# Substitutions in a nanobody against a bacterial HxlR-type protein

The starting design was a 120-residue nanobody set against a bacterial HTH hxlR-type domain-containing protein.

Target sequence: MAQRRGEEIERCRSVSTIQRMIGGKWKIEILFYIALKDVRHFGQLRRCIGNISESTLSKQLKELVEDGFLARTDFGEVPPRVEYALTPRGESFVPILLAMKQWGEAELGL

Starting design: QVQLQESGGGLVQPGGSLRLSCTASESIFNLLNVGWYRQISGKERELVARIFIPVDVPDYSDSVKGRFTITRDNTKNTVYLQMNSLKRGDTAVYYCNAEILDDEIVQRIWGQGTQVTVSS

Folding the sequences together gives this model.
Amino acid sequence: MAQRRGEEIERCRSVSTIQRMIGGKWKIEILFYIALKDVRHFGQLRRCIGNISESTLSKQLKELVEDGFLARTDFGEVPPRVEYALTPRGESFVPILLAMKQWGEAELGL
Amino acid sequence: QVQLQESGGGLVQPGGSLRLSCTASESIFNLLNVGWYRQISGKERELVARIFIPVDVPDYSDSVKGRFTITRDNTKNTVYLQMNSLKRGDTAVYYCNAEILDDEIVQRIWGQGTQVTVSS
């Protein structure tokens, strides 16, 4: 029987799960603006990020809500007011967001 | 309902210091975050500083970094904002703010505000 290749490495489930949850192109940036720049509204997020389509932002916000990072509150107003805020899971991710920012400043000169 | 009570505002000269207090009617450990926003006359309310409670991490706006320090005393359910090196541009009404998770909705809670005036 052929032996397994000596170079196979088991997939890390925690890392692969995190990548599925926050690996969307804009999700880290969405979380950063909501957590650390006091951004709460769809329009603000779109302006801050810049080159994201409405449909992409809507989908990624929905996924972050479904994955428990964000809470969405519809205040029922006219014109509509909808806010996004961190949940307890979302707040537990803040130290990781800060570490990313610090790394980028130190290593990339940004 | 959680209630927030601010104190410590007043009149101070440029370069002076003030310390604001915000006391919650319940344990701070029940809150997601607690901090201060301010409203400069003619402008919208803006974040000054807050503490993310579960991770005990402070967050400051760029305009106050290095001058203001937010701390908490869990035994008194109180959060403090030490404001040093005050500038005329810091004149505002300062509001304590907290967020709480209630039935999967994050609700914002506001104090009544305390006036800070920096004037020679």
């Amino acid at each position: 029987m052929a032996q397994r290749r000596g170079e196979e490495i088991e997939r890390c489930r925690s890392v692969s799960t995190i990548q599925r949850m926050i690996g969307g192109k804009w999700k880290i940036e969405i979380l950063f603006y909501i957590a650390l720049k006091d951004v709460r509204h769809f329009g603000q997020l779109r302006r801050c990020i810049g080159n994201i389509s409405e449909s992409t932002l809507s989908k990624q916000l929905k996924e972050l809500v479904e994955d428990g990072f964000l809470a969405r509150t519809d205040f029922g107003e006219v014109p509509p007011r909808v806010e996004y805020a961190l949940t307890p899971r979302g707040e537990s991710f803040v130290p990781i967001l800060l570490a990313m920012k610090q790394w980028g400043e130190a290593e990339l000169g940004l | 309902q959680v209630q927030l009570q601010e104190s410590g505002g007043g009149l101070v000269q440029p370069g002076g210091s003030l310390r604001l207090s915000c006391t919650a009617s319940e344990s701070i450990f029940n809150l997601l975050n607690v901090g201060w926003y301010r409203q400069i006359s003619g402008k919208e309310r803006e974040l000054v500083a807050r503490i993310f409670i579960p991770v005990d991490v402070p967050d400051y706006s760029d305009s106050v970094k290095g001058r203001f320090t937010i701390t908490r005393d869990n035994t008194k359910n109180t959060v403090y904002l030490q404001m040093n090196s005050l500038k005329r541009g810091d004149t505002a009404v300062y509001y304590c703010n907290a967020e709480i998770l209630d039935d999967e909705i994050v609700q914002r809670i506001w104090g009544q505000g305390t006036q800070v005036t920096v004037s020679s």

Numbering is sequential along each chain, with no antibody scheme. Every verdict on binding came from a predicted interface, so structures and outcomes alike were computed, not measured.

In CDR1, L32 rested on target P88 and N33 hydrogen-bonded to target E91. CDR2 lay across helices, with F52 against target L36, E91 and V94, and V55 against target S92 and P95. Binder R50 hydrogen-bonded to the backbone of target A35, and framework Y37 to target D38. In CDR3, E99 formed a salt bridge with target R40, L101 met target P88, and I105 and V106 covered the target's strands.

## N33S/I53L

The short version for N33S/I53L: much worse predicted binding. N33 had hydrogen-bonded to target E91, which I53 in CDR2 only grazed. The variant could not be docked reliably. Serine may be too short for that bond, though the leucine could also have contributed.

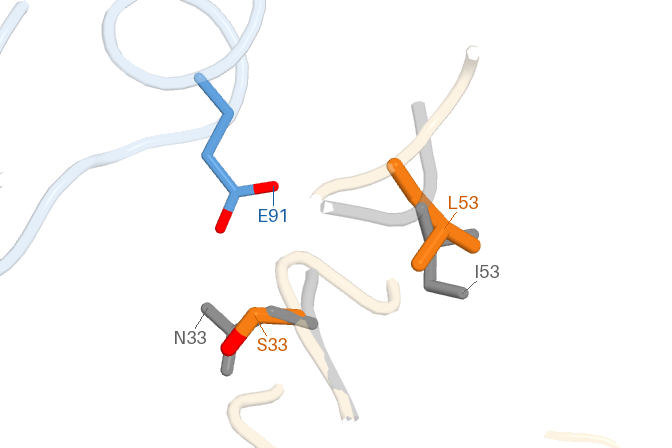
N33S/I53L laid onto the earlier design's pose near target E91, with old side chains gray, new ones orange and the target blue. Throughout, dashed lines are the polar contacts of just the one model drawn; a bond that most other predictions lack is treated as absent in the text.

## E99D/L101M

With E99D/L101M, binding was expected to be better. In CDR3, D99 kept the salt bridge to target R40 and stayed near the like-charged target E91, while M101 lay on target P88 as leucine had. These unchanged contacts did not explain the gain. Both substitutions were carried forward.

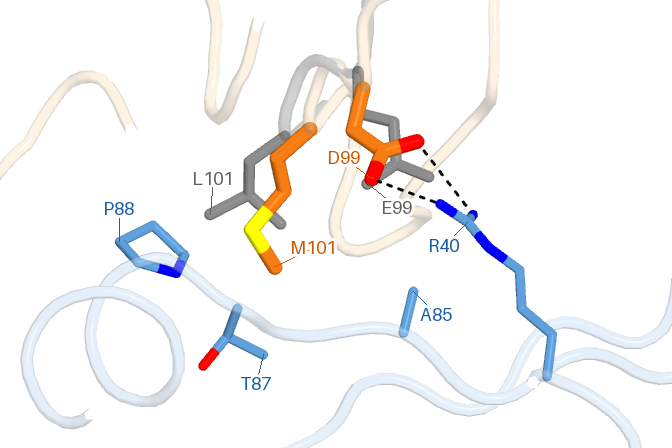
E99D/L101M with target R40, A85, T87 and P88.

## N33H/M101I

N33H/M101I was of interest because it was predicted to impair binding severely. No dependable pose emerged. A bulkier ring may have disturbed binder position 33's hydrogen bond to target E91, or branched isoleucine may have fitted target P88 less well than flexible methionine.

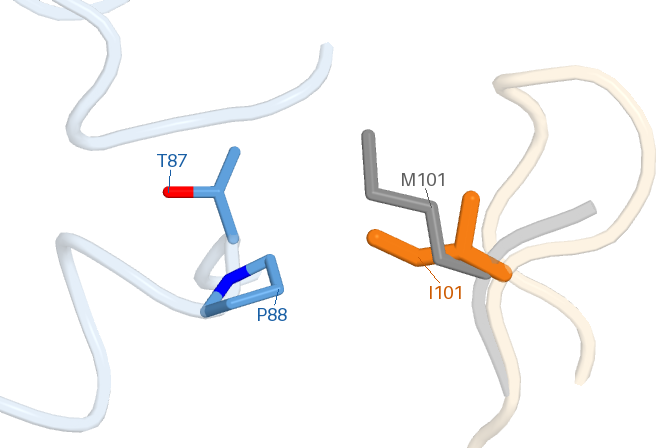
M101I beside target T87 and P88.

## R50K/D99A

In short, R50K/D99A meant much worse modelled binding. R50 in CDR2 had bonded to the backbone of target A35, and D99 had paired with target R40. Lysine offers fewer hydrogen-bond donors than arginine, and alanine cannot form a salt bridge. Either could account for the uncertain placement of this variant.

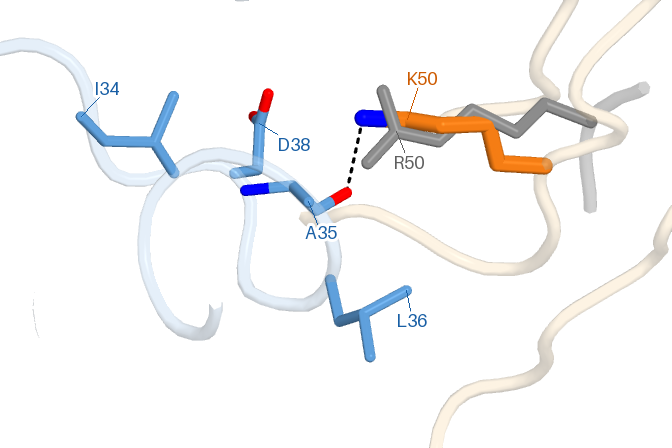
R50K with target I34, A35, L36 and D38.

## D102V

If D102V was made, binding was predicted to be better. Neither side chain at this CDR3 position held a steady target contact, but binder N33 now packed against target E91 besides bonding to it. The benefit was presumably indirect, through loop shape or reduced negative charge. This variant became the best design so far.

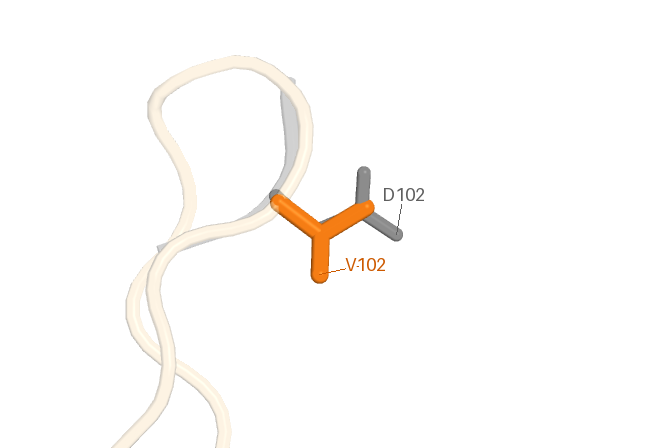
D102V, with no target residue close enough to draw.

## V55N/D59S/D99T

V55N/D59S/D99T drew attention for a large predicted loss of binding. In CDR2, polar N55 kept target P95 but lost target S92, and the smaller S59 only brushed target L36, where aspartate had packed. Neutral T99 gave up the salt bridge to target R40. New contacts, from binder R50 to the target A35 backbone and binder V57 to target P95, apparently did not compensate.

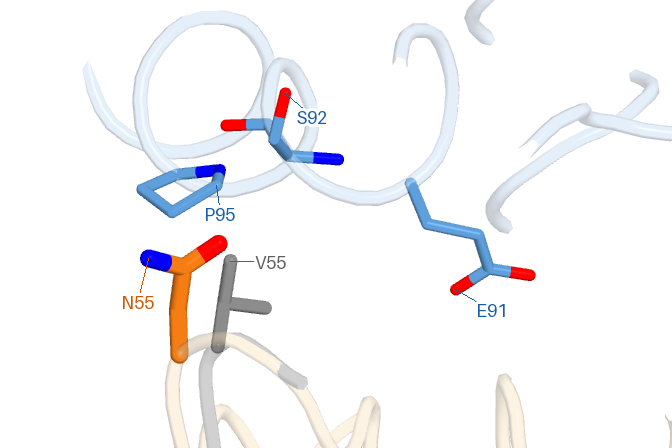
V55N with target E91, S92 and P95.

## V55M/R108T

The short version for V55M/R108T: binding was predicted to be far weaker. V55 had fitted against target S92 and P95, while R108 in CDR3 packed on target R40 and formed a salt bridge with target D38. The variant found no convincing pose. Methionine may have crowded the helix, and threonine lacks arginine's reach and charge.

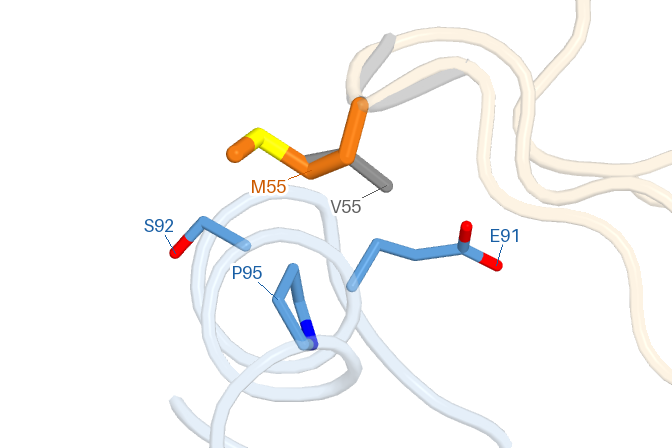
V55M with target E91, S92 and P95.

## I53Y/D59E

With I53Y/D59E, binding was expected to be much poorer. Y53 gained packing and a backbone hydrogen bond with target E91, but binder N33 traded its earlier bond and packing there for a backbone bond. Binder V55 lost target S92, and E59 only skimmed target L36 and L98. The larger side chains seemed to displace useful contacts.

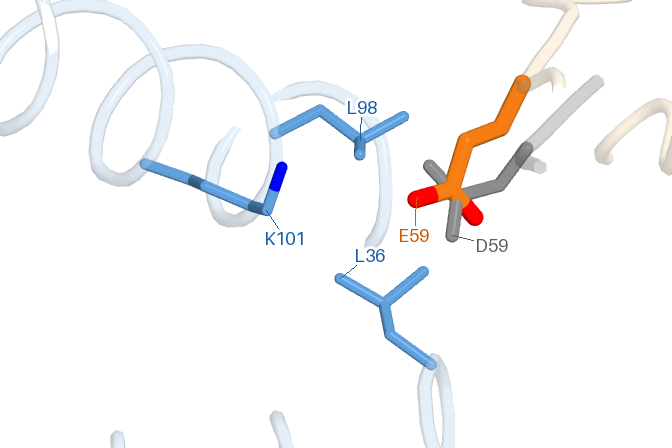
D59E with target L36, L98 and K101.

## V57F/V106S

V57F/V106S merited a look because it was predicted to weaken binding sharply, and its pose was unresolved. V57 in CDR2 had lightly touched target P95 and L98, where a phenyl ring may not fit. V106 had packed on target A85, a nonpolar surface that small, polar serine would probably cover poorly.

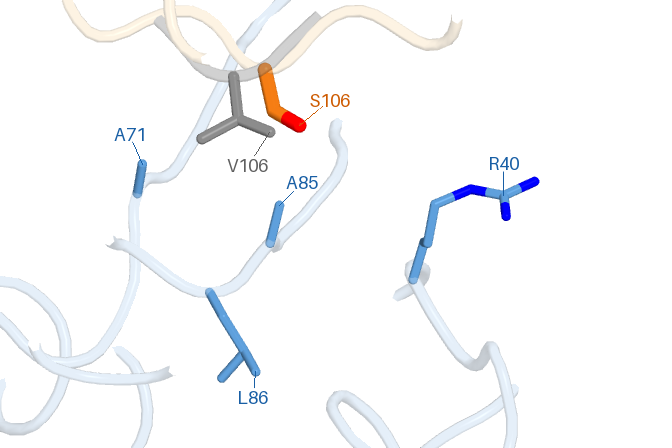
V106S with target R40, A71, A85 and L86.

## N33R/V106Y

In brief, N33R/V106Y meant much worse computed binding. R33 formed a salt bridge with target E91 and bonded to the target A35 backbone, while Y106 kept target A85 and added target R40. However, binder D99 lost its salt bridge to that arginine, and binder F52 lost target E91. The newcomers may have competed with their neighbors for the same partners.

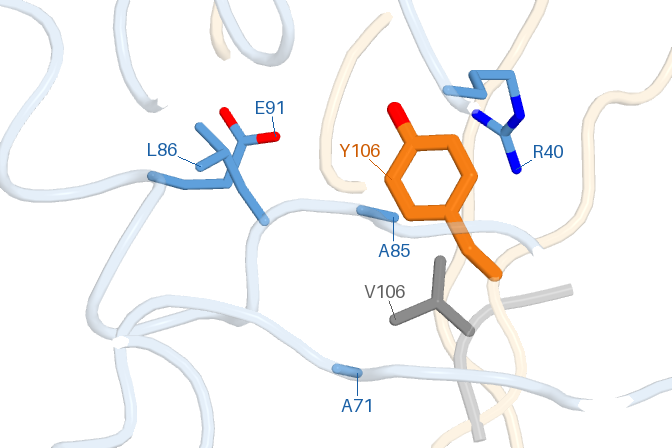
V106Y with target R40, A71, A85, L86 and E91.

## D56N/P58T/D103G

If D56N/P58T/D103G was made, binding was expected to be better. Positions 56 in CDR2 and 103 in CDR3 had no steady target contact before or after, and position 58 still only grazed target L98. Elsewhere, binder V57 gained packing on target L98 and binder D59 a salt bridge with target K101. Binder D99 no longer sat close to target E91, though binder M101 lost target T87 and P88.

Removing a proline and acidic side chains may have let the loops settle differently, but no substitution could be credited alone. All were carried forward.

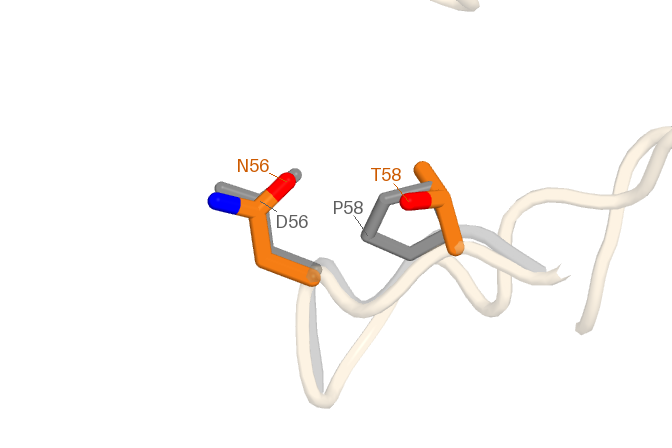
P58T and D56N, with no target residue close enough to draw.

## N33K

N33K was worth examining because it was predicted to impair binding greatly. Lysine only brushed target I34, A35 and E91, losing asparagine's hydrogen bond and packing. Binder R50 exchanged its salt bridge with target D38 for backbone bonds to target A35 and L36, while binder V57 lost target L98 and binder D59 lost target L36. This lone substitution suggested that asparagine's size and bonding geometry mattered more than a charge opposite to target E91.

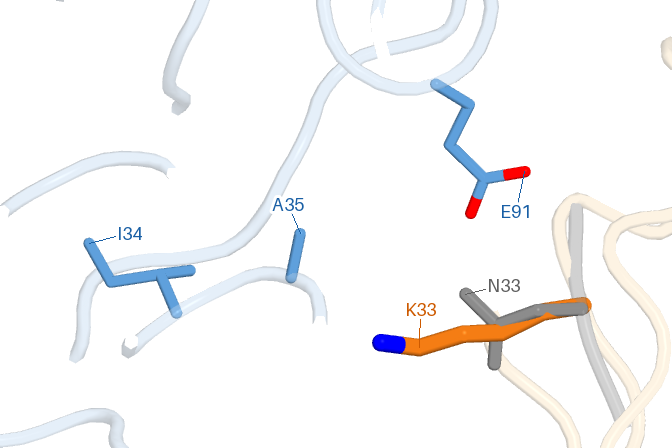
N33K with target I34, A35 and E91.

## F52Y/D59Y/E104Y

The short version for F52Y/D59Y/E104Y: worse predicted binding. Y52 bonded to the target A35 backbone and kept target L36 and V94, but left target E91. Y59 still packed on target L36 and L98, yet swapped the salt bridge with target K101 for a hydrogen bond to target K37. The new bonds may have been worth less than what they replaced. In CDR3, Y104 only grazed target A71, as glutamate had.

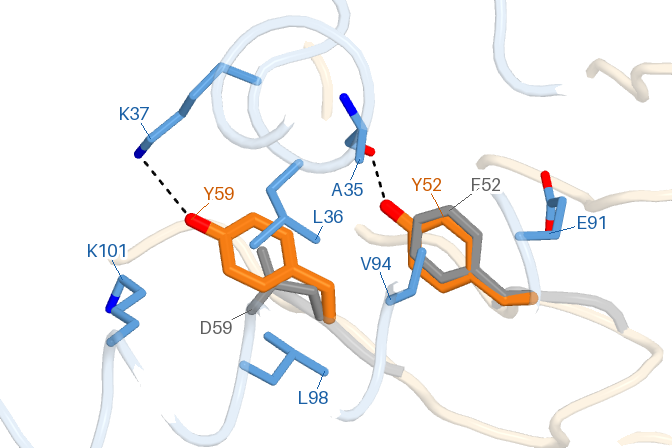
F52Y/D59Y with target A35, L36, K37, E91, V94, L98 and K101.

## F52Y/E104F

With F52Y/E104F, binding was expected to be far poorer. Y52 again gained the target A35 backbone and lost target E91, while F104 remained marginal at target A71. Binder D99 was once more near the like-charged target E91. The shared tyrosine was a plausible culprit in both variants, although position 104 changed each time too.

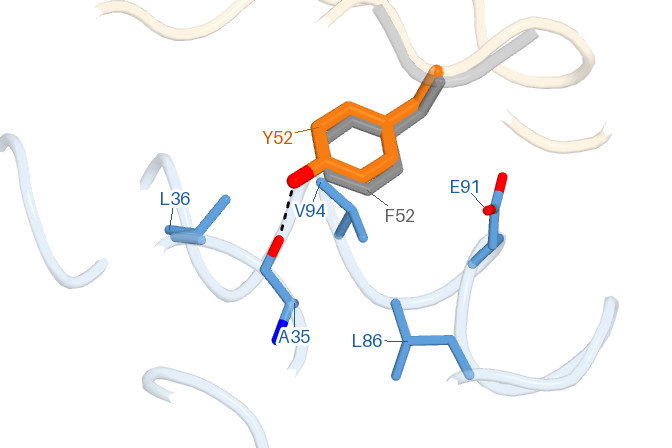
F52Y with target A35, L36, L86, E91 and V94.

## L32V/D99E/E104D

L32V/D99E/E104D was of note for a steep predicted drop in binding. V32 kept target P88 and added target E91, and D104 scarcely met target A71. The longer E99 held its salt bridge to target R40 but approached target E91. Binder R50 and D59 lost their salt bridges to target D38 and K101, and binder V57 left target L98, suggesting a costly shift of CDR2.

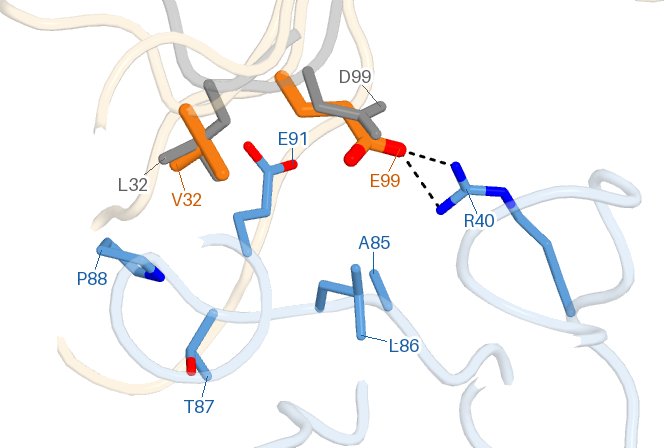
L32V/D99E with target R40, A85, L86, T87, P88 and E91.

## I100K/E104R/I105T

In short, I100K/E104R/I105T meant worse modelled binding. Within CDR3, position 100 still had no steady target contact, R104 just grazed target A71, and T105 packed on target T73 as isoleucine had. Binder N33 lost its packing on target E91, binder D59 lost its salt bridge to target K101, and binder R50 came near the like-charged target R40. The cost was probably indirect.

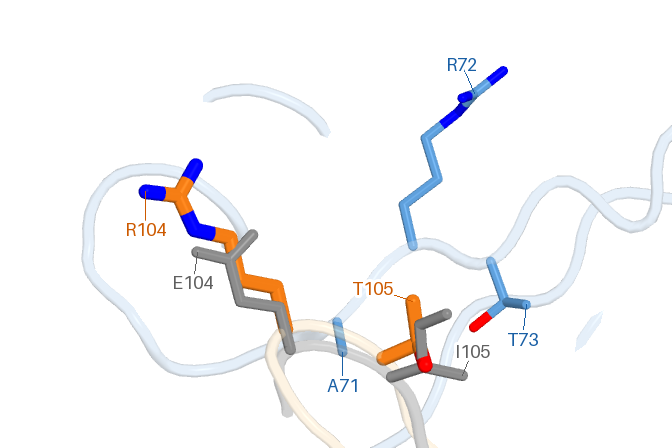
I105T and E104R with target A71, R72 and T73.

## The overall best design

The best design carried D56N/P58T/E99D/L101M/D102V/D103G. Its modelled interface was confident, and it was predicted to bind far better than the start.

Final design: QVQLQESGGGLVQPGGSLRLSCTASESIFNLLNVGWYRQISGKERELVARIFIPVNVTDYSDSVKGRFTITRDNTKNTVYLQMNSLKRGDTAVYYCNADIMVGEIVQRIWGQGTQVTVSS

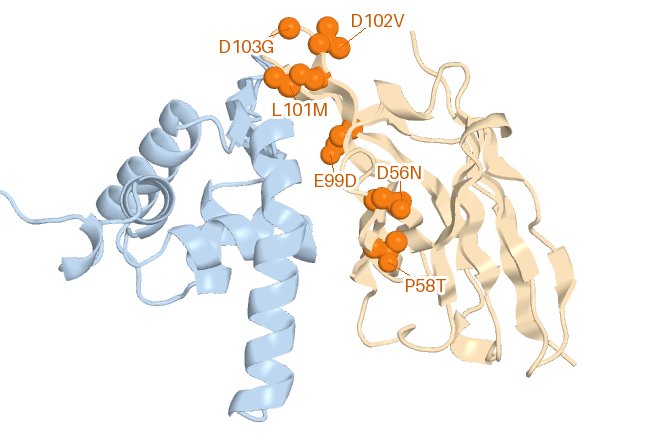
The final complex, with the target pale blue, the binder pale orange and side chains that differ from the start as orange spheres.

## What this target wants from a binder

The predictions favored a small, neutral amide at binder position 33, facing target E91. Serine, histidine, arginine and lysine all appeared in far poorer variants, though only lysine was tested alone.

They also favored nonpolar side chains on the helices: binder L32 on target P88, F52 on target L36 and V94, V55 on target S92 and P95, and V57 on target P95 and L98. Binder I105 and V106 covered target T73 and A85 on the strands. Around this packing, binder R50 and R108 paired with target D38, which framework Y37 also bonded, and binder D59 and D99 paired with target K101 and R40.

The modelled gains came from conservative substitutions in CDR3 and from loop positions with little target contact, including the removal of unpaired aspartates. The predictions disfavored bulkier residues at binder positions 52, 55, 57 and 106, removal of the paired charges, and new contacts won at a neighbor's expense. Those trends came mostly from combined substitutions, so individual effects remained uncertain.